# Mutating a nanobody against the putative regulatory protein HXX08_05620

Target, HXX08_05620 from a Chloroflexota bacterium: MKTSAGNEPQEGEINQPALYRNTPRLPDPEFVSVGFGGQVAMNRVLALLTPDTAPVRRLLHDARDKGLLIDATYGRKTRAVLVLDTGHVLAAALTPDTITGRYQQKQSR

Starting nanobody (numbered sequentially, not by an antibody scheme): DVQLVESGGGLVQPGGSLRLSCAASESTISDYNMAWYRQGPGEQRELVAVITLVDFGLYADSVKGRFTISRDNAKNMVYLLMSNLRPEDTAVYYCNRLHSGPWGQGTQVTVSS

A model of the two together, with the target as the first chain:
Amino acid sequence: MKTSAGNEPQEGEINQPALYRNTPRLPDPEFVSVGFGGQVAMNRVLALLTPDTAPVRRLLHDARDKGLLIDATYGRKTRAVLVLDTGHVLAAALTPDTITGRYQQKQSR
Amino acid sequence: DVQLVESGGGLVQPGGSLRLSCAASESTISDYNMAWYRQGPGEQRELVAVITLVDFGLYADSVKGRFTISRDNAKNMVYLLMSNLRPEDTAVYYCNRLHSGPWGQGTQVTVSS
């Protein structure tokens, strides 16, 4: 018998980030703008987050330290964090709603 | 090919906990995003949780707040701590590199009163 109460994070106190999709198969790529001429293939996006919690801010720091940060803000305030299935983390100056609105507009055809 | 062996499943009552383990024998898991998937009766396999290269965990909405993915790169192990289990969590659980096959045997989790 093993109890892990002392060393493991406990549910209830952590607002865990959600997957953007849960299917095992990649859909076809759809490119959307993340600002300043940058584009991302939305089929490679695991999560679309805001940097308004400590875990997401730590994610940005850790990604930068490991050379996995793609900074697409061009000096503007980070308003969205995209976690990519390549292991990279993209910081964007557009909000998640703006990014998904642009994504949804392409899908509405 | 990476050989991944899942274990830790079993029969548990609703509200119970289990810890699933995934042992990798051939490749270093630290180089990959690792994932847990599940397939319930009559359902398609679904992605449950991902742990990224920077050890950031991501979760399906249905398990968020109840499951925790982790890994131990030194032991080449991936874990899924499952808490507050519900009957709808009943499934065969599989571990793999994100977006990869082939699949192992999986480990059965059955949540029943």

All structures and binding effects here were predicted by computer rather than measured.

## 1. N33K/V54E/G57K

In the binder's CDR1, N33 hydrogen-bonded to the backbone of target D85. In CDR2, V54 lay against target D62 and K66, and G57 grazed target P17.

Predicted binding was far worse than that of the starting design, which remained the reference. The mutant could not be placed reliably, so the cost of each new charge is unknown.

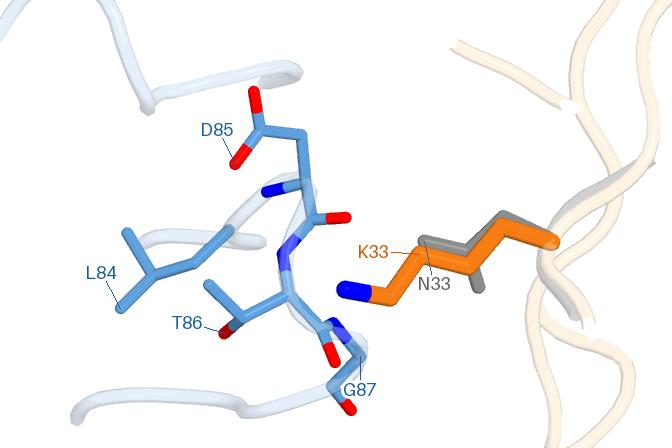
N33K overlaid on the reference pose near target D85 and T86, with the old side chain gray, the new one orange and target residues blue. Dashes in these pictures mark polar contacts in a single prediction; the text counts only contacts that most of the models share.

## 2. T52N/L58W/Y59S

All three sit in CDR2. T52 brushed target V83, while L58 nestled among target P17, L19, L46, A47 and V83. Y59 touched target Q16 and paired backbone to backbone with P17 and L19.

The set was predicted to reduce affinity sharply, and no dependable complex emerged. Tryptophan may have been too large for the hydrophobic site holding L58.

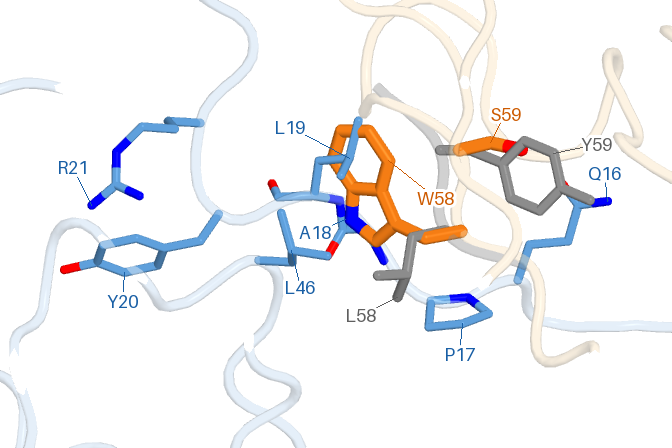
L58W/Y59S overlaid on the reference pose near target Q16, P17, L19 and L46.

## 3. S30A/N33V/H99Y

Binder S30 had no lasting target contact, and N33 bonded to the target's D85 backbone. H99, in CDR3, touched target L26 and hydrogen-bonded to D85.

These mutations favored modelled binding and became the reference. A30 stayed uninvolved and V33 made only glancing contacts, but Y99 spread across target P24, R25, L26 and D85. The broader ring plausibly outweighed the lost hydrogen bonds, though it was not tested alone.

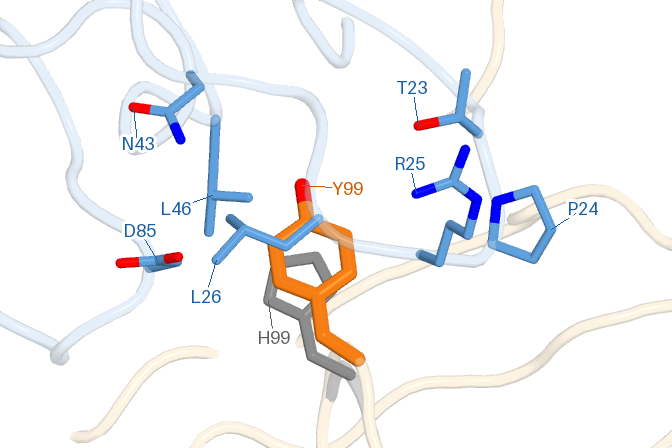
H99Y beside target P24, R25, L26 and D85.

## 4. T52V/L53K/G57F

Binder T52 and G57 only skimmed target V83 and P17, respectively. L53 rested against target L68 and G87, and its backbone bonded to target K66.

With these in place, predicted binding fell steeply, leaving no trustworthy pose. Lysine may suit the neighborhood of target L68 and K66 poorly, or phenylalanine may not fit where glycine was.

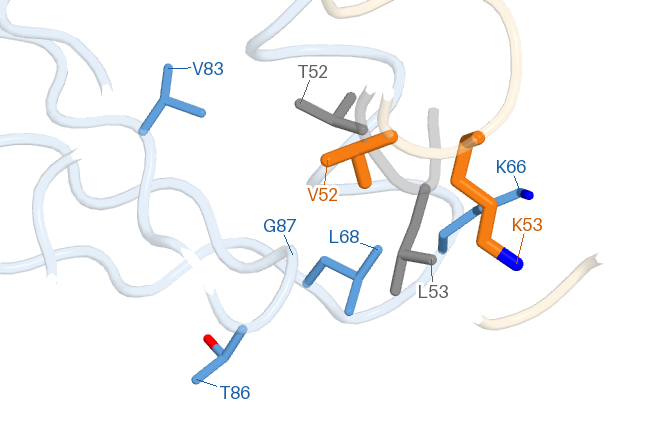
L53K/T52V overlaid on the reference pose near target K66, L68 and V83.

## 5. L58S/Y59F

Binder L58 filled the site around target L19 and L46, and Y59 lay along target Q16, P17 and L19.

Computed binding was much weaker than the reference's, with the docking uncertain. Since Y59F removes only a hydroxyl, the likelier cause was putting a small, polar serine into a greasy site.

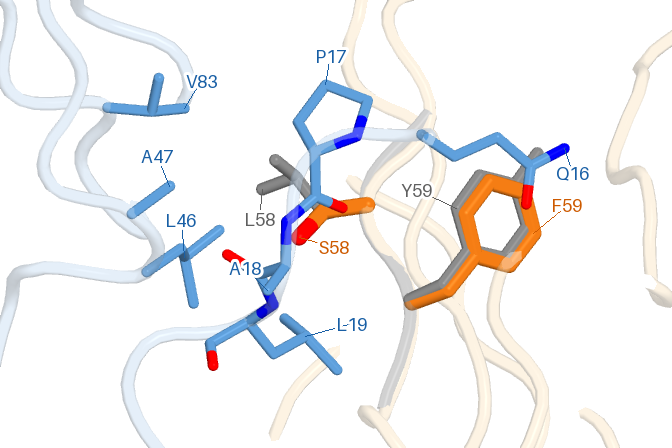
L58S/Y59F overlaid on the reference pose near target P17, L19, L46 and V83.

## 6. L53T/G57N

Binder L53 covered target L68 and G87, while G57 lightly met target P17.

The pair was predicted to be strongly affinity-reducing. T53 kept the backbone bond to target K66 and added a hydrogen bond to the G87 backbone, but no longer packed against L68. N57 still only grazed P17. Lost hydrophobic cover may explain the drop, as may the loss of glycine's backbone freedom.

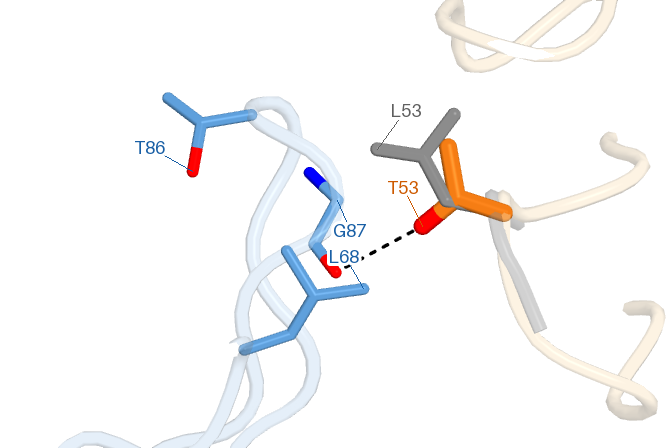
L53T beside target L68, T86 and G87.

## 7. V33I/Y99R

Binder V33 made faint contact with target L46 and D85 through G87. Y99 spanned target P24, R25, L26 and D85.

Applied to the reference, the pair was roughly neutral for predicted binding and was not kept. I33 leaned on target D85. R99 retained L26 and formed a salt bridge with D85, but came close to target R44, so attraction and repulsion may have offset each other.

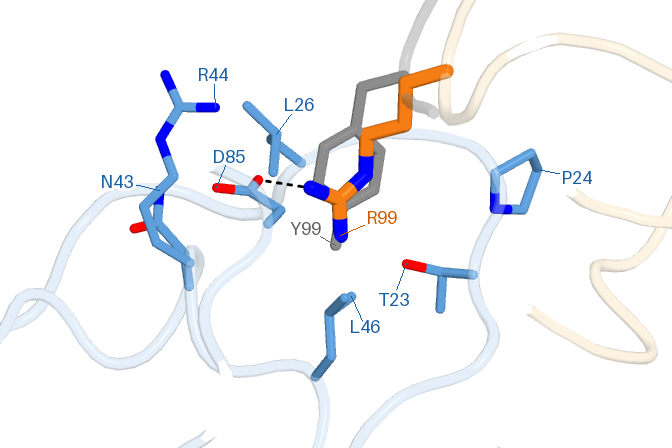
Y99R among target L26, R44 and D85.

## 8. L53E/F56L/L58I

Binder L53 touched target L68, and L58 sat by target L19 and L46. Binder F56 pressed against target P17, L49, P55 and L59.

Modelled binding dropped heavily, and the mutant found no convincing position. Adding a charge, removing a ring and moving a branch point probably disrupted CDR2's hydrophobic face.

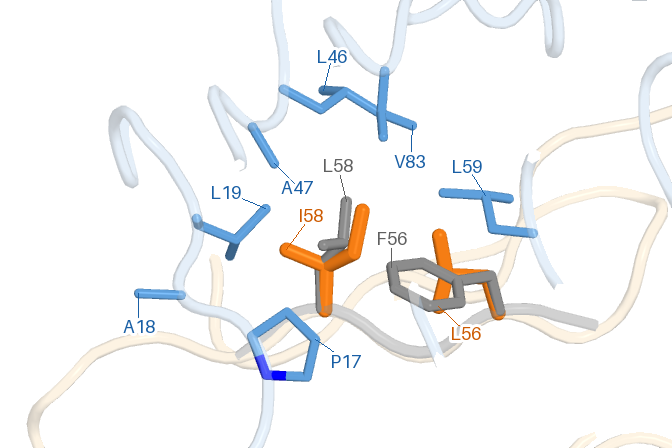
L58I/F56L overlaid on the reference pose near target P17, L19, L46 and L59.

## 9. T52Y/L58I

Binder T52 hardly reached target V83, whereas L58 was well surrounded by target P17, L19, L46, A47 and V83.

Predicted binding was far below the reference's. Y52 nevertheless made extensive contacts, including target L46, V83 and V89, and hydrogen-bonded to the L84 and H88 backbones. I58 exchanged target P17 for A18. Meanwhile, binder V50 lost target L19, and L53 lost its bond to target K66. The tyrosine may have gained its contacts by displacing its neighbors.

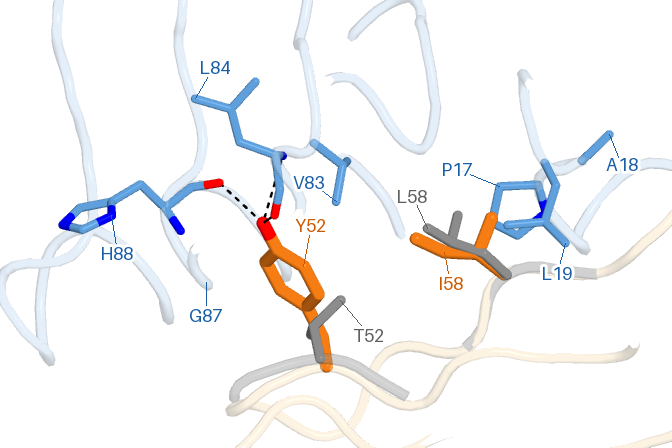
L58I/T52Y beside target A18, L19, V83, L84 and H88.

## 10. L53I/Y59V

Binder L53 contacted target K66, L68 and G87. Y59 touched target Q16 while its backbone paired with P17 and L19.

The prediction here was affinity-enhancing, and this mutant became the reference. I53 preserved leucine's contacts, and V59 kept the backbone pairing while releasing Q16. Target Q16 traded binder K64, G65 and F67 for T68, and binder F56 gained target V83. Valine favors extended backbones and may have supported the pairing, though neither mutation was isolated.

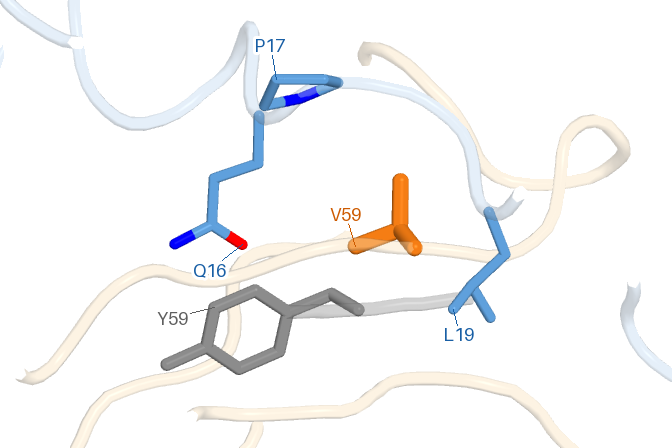
Y59V alongside target Q16, P17 and L19.

## 11. T52K/F56Y/L98A

Binder T52 was at the edge of target V83, and F56 sat among target P17, L49, L59 and V83. In CDR3, L98 touched target L46 and D85.

Together these strongly disfavored predicted binding, and no pose was credible. Each added polarity or removed bulk near hydrophobic target residues, so any could have been responsible.

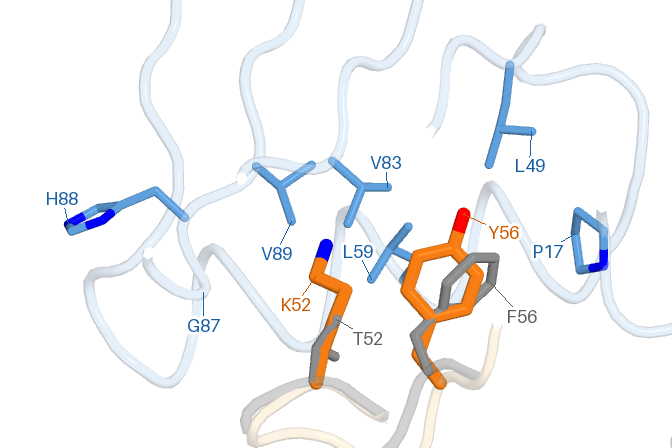
F56Y/T52K overlaid on the reference pose near target L49, L59 and V83.

## 12. I53E/F56I/L58I

Binder I53 lay against target L68, while F56 and L58 covered the patch including target P17, L19, L46 and L49.

Computed binding fell a long way, without a reliable placement. As in mutant 8, hydrophobic replacements at 56 and 58 were not enough, although the shared glutamate at 53 prevents blaming their shape alone.

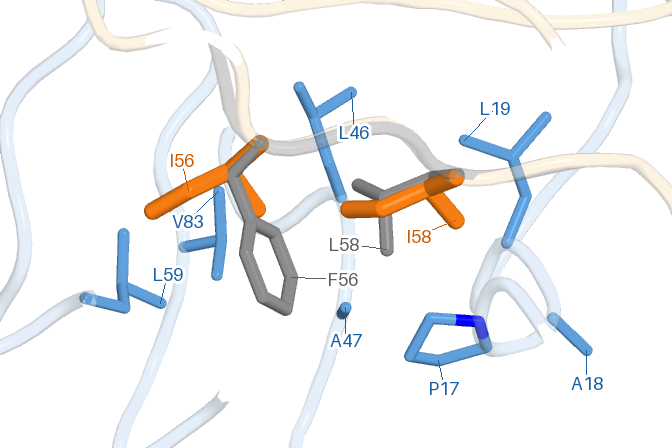
L58I/F56I overlaid on the reference pose near target P17, L19, L59 and V83.

## 13. V33T/V54I/G101D

Binder V33 brushed target D85 through G87, and V54 touched target D62 and K66. G101, in CDR3, had no consistent contact.

Predicted binding was better than that of the reference, which this mutant replaced. T33 restored a hydrogen bond to the target's D85 backbone, and I54 fitted against L59, A63 and K66 on the target helix. Both plausibly helped, despite binder I53 losing its bond to K66. D101 made no lasting contact.

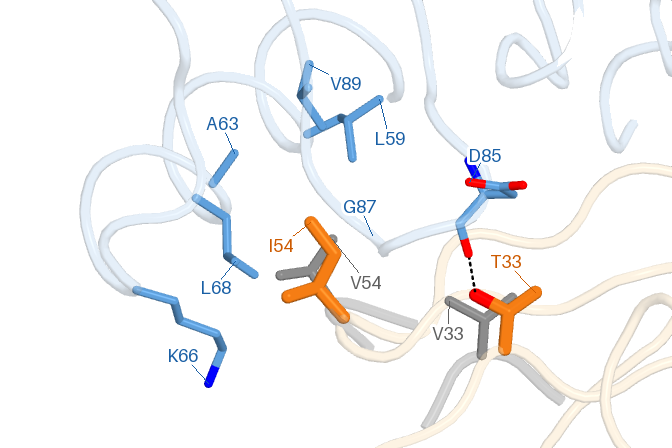
V54I/V33T beside target L59, A63, K66 and D85.

## 14. T52D/L58I/V59T

Binder T52 skimmed target L46, V83 and G87. L58 sat among target P17, L19, L46 and A47, and V59 supplied the backbone pairing.

The modelled effect was a large loss of affinity, with no clear binding mode. Aspartate beside hydrophobic residues was a plausible cause, but every mutant containing L58I also fared badly.

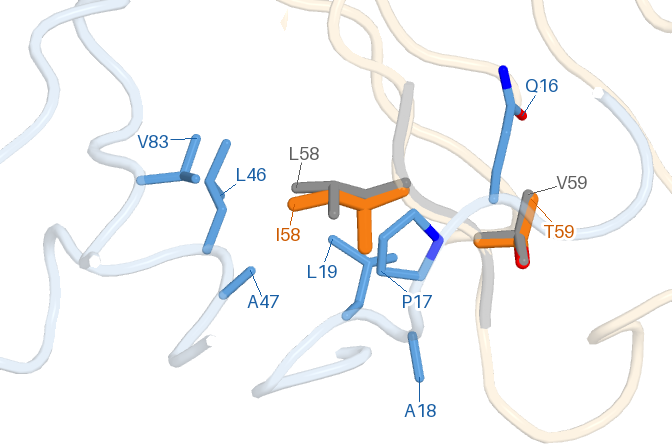
L58I/V59T overlaid on the reference pose near target P17, L19 and L46.

## 15. I54F/V59I/D101Q

Binder I54 lay on the target helix at L59, A63 and K66. V59 paired with target P17 and L19, and D101 had no steady partner.

These heavily disfavored computed binding and left the pose unresolved. Phenylalanine, the largest addition, may have crowded the helix.

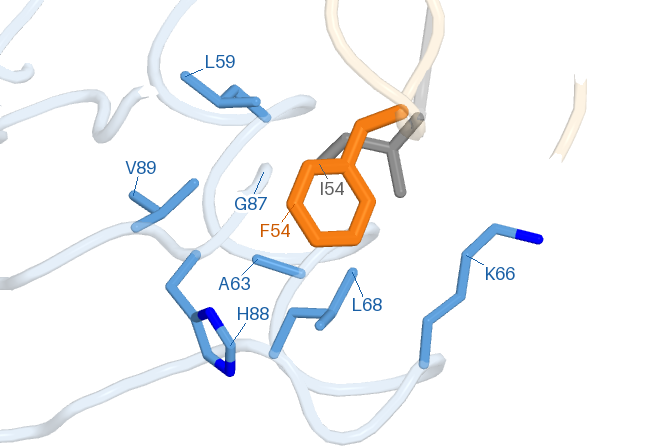
I54F overlaid on the reference pose near target L59, A63 and K66.

## 16. I54L/G57I/Y99K

Binder I54 touched target L59, A63 and K66, G57 grazed target Q16 and P17, and Y99 covered target P24 through L26 and D85.

Predicted binding fell sharply. L54 added target D62 and L68, and I57 remained marginal. K99, however, only brushed target R25, making no salt bridge like arginine's, and binder T33 lost its hydrogen bond. Loosening around target D85 probably contributed.

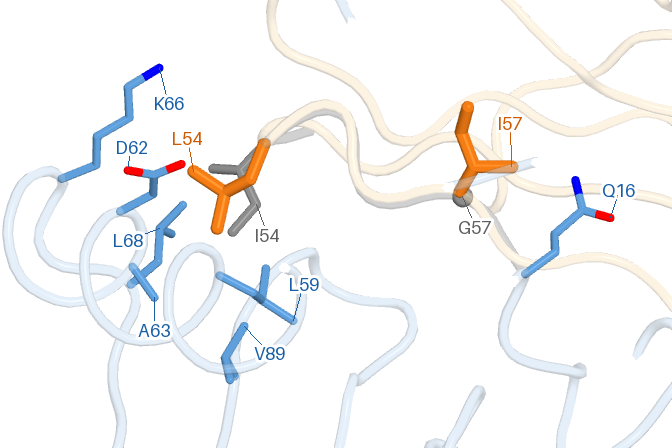
I54L/G57I near target Q16, L59, A63 and L68.

## 17. I54V/V59T/Y99G

Binder I54 reached target L59 and A63, V59 paired with target P17 and L19, and Y99 lay across target P24 through L26 and D85.

Modelled binding was much poorer than the reference's. T59 kept the pairing, but V54 retreated to target D62 and K66, and G99 lost all steady contact. Reduced packing at both sites was the likely cost.

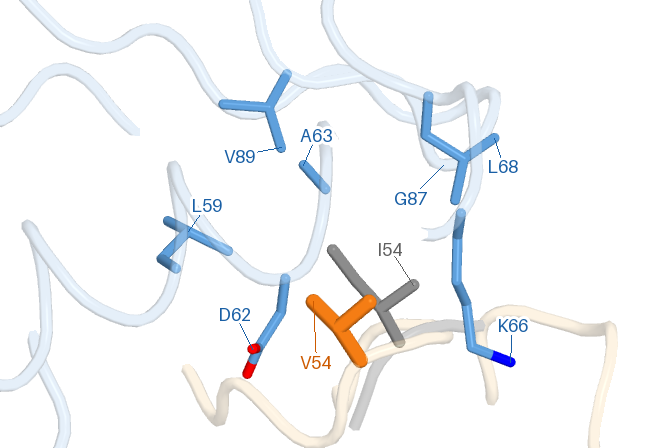
I54V beside target L59, D62, A63 and K66.

## 18. G57S/V59Y/Y99H

Binder G57 lay near target Q16 and P17, V59 bonded through its backbone to target P17 and L19, and Y99 reached target P24, R25, L26 and D85.

This set was predicted to be strongly affinity-reducing. S57 only skimmed P17, and Y59 regained Q16 while binder T68 and I69 lost it. H99 hydrogen-bonded to D85 but gave up P24 and R25. Undoing two mutations from earlier gains probably hurt, though serine may have too.

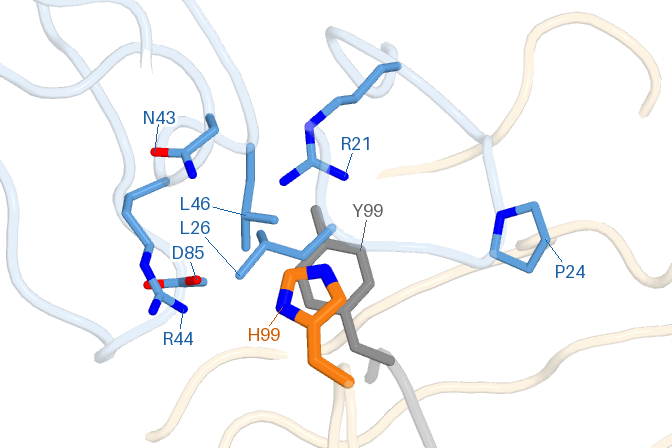
Y99H near target P24, L26 and D85.

## The resulting design

Mutant 13 was the best overall, with a confidently modelled interface and far better predicted binding than the start. It carried S30A/N33T/L53I/V54I/Y59V/H99Y/G101D.

Final sequence: DVQLVESGGGLVQPGGSLRLSCAASESTIADYTMAWYRQGPGEQRELVAVITIIDFGLVADSVKGRFTISRDNAKNMVYLLMSNLRPEDTAVYYCNRLYSDPWGQGTQVTVSS

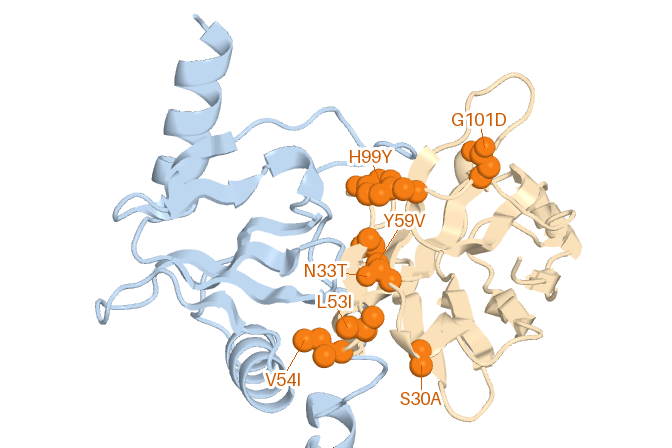
The final complex, with the target pale blue, the binder pale orange and side chains differing from the start as orange spheres.

## What this target wants

The predictions favor a hydrophobic CDR2. That means F56 and L58 on the patch formed by target P17, L19, L46, A47, L49, L59 and V83, with I53 against target L68 and I54 on the helix. Position 59 pairs through its backbone with target P17 and L19, and valine there accompanied a gain.

Around target D85, they favor a small hydrogen-bond donor such as threonine at binder 33, leucine at 98, and tyrosine at 99 to reach target P24 through L26. Arginine at 99 was tolerated alongside V33I. The framework also contributes, with binder Y37 on target P24, L47 on target L19 and N22, and T68 and I69 at target Q16.

The predictions argue against adding charge to CDR2, stripping the side chain from 99, or replacing T52, F56, G57 or L58. Every mutant altering one of those four fared far worse, but mutations always came in groups, so these preferences remain inferences.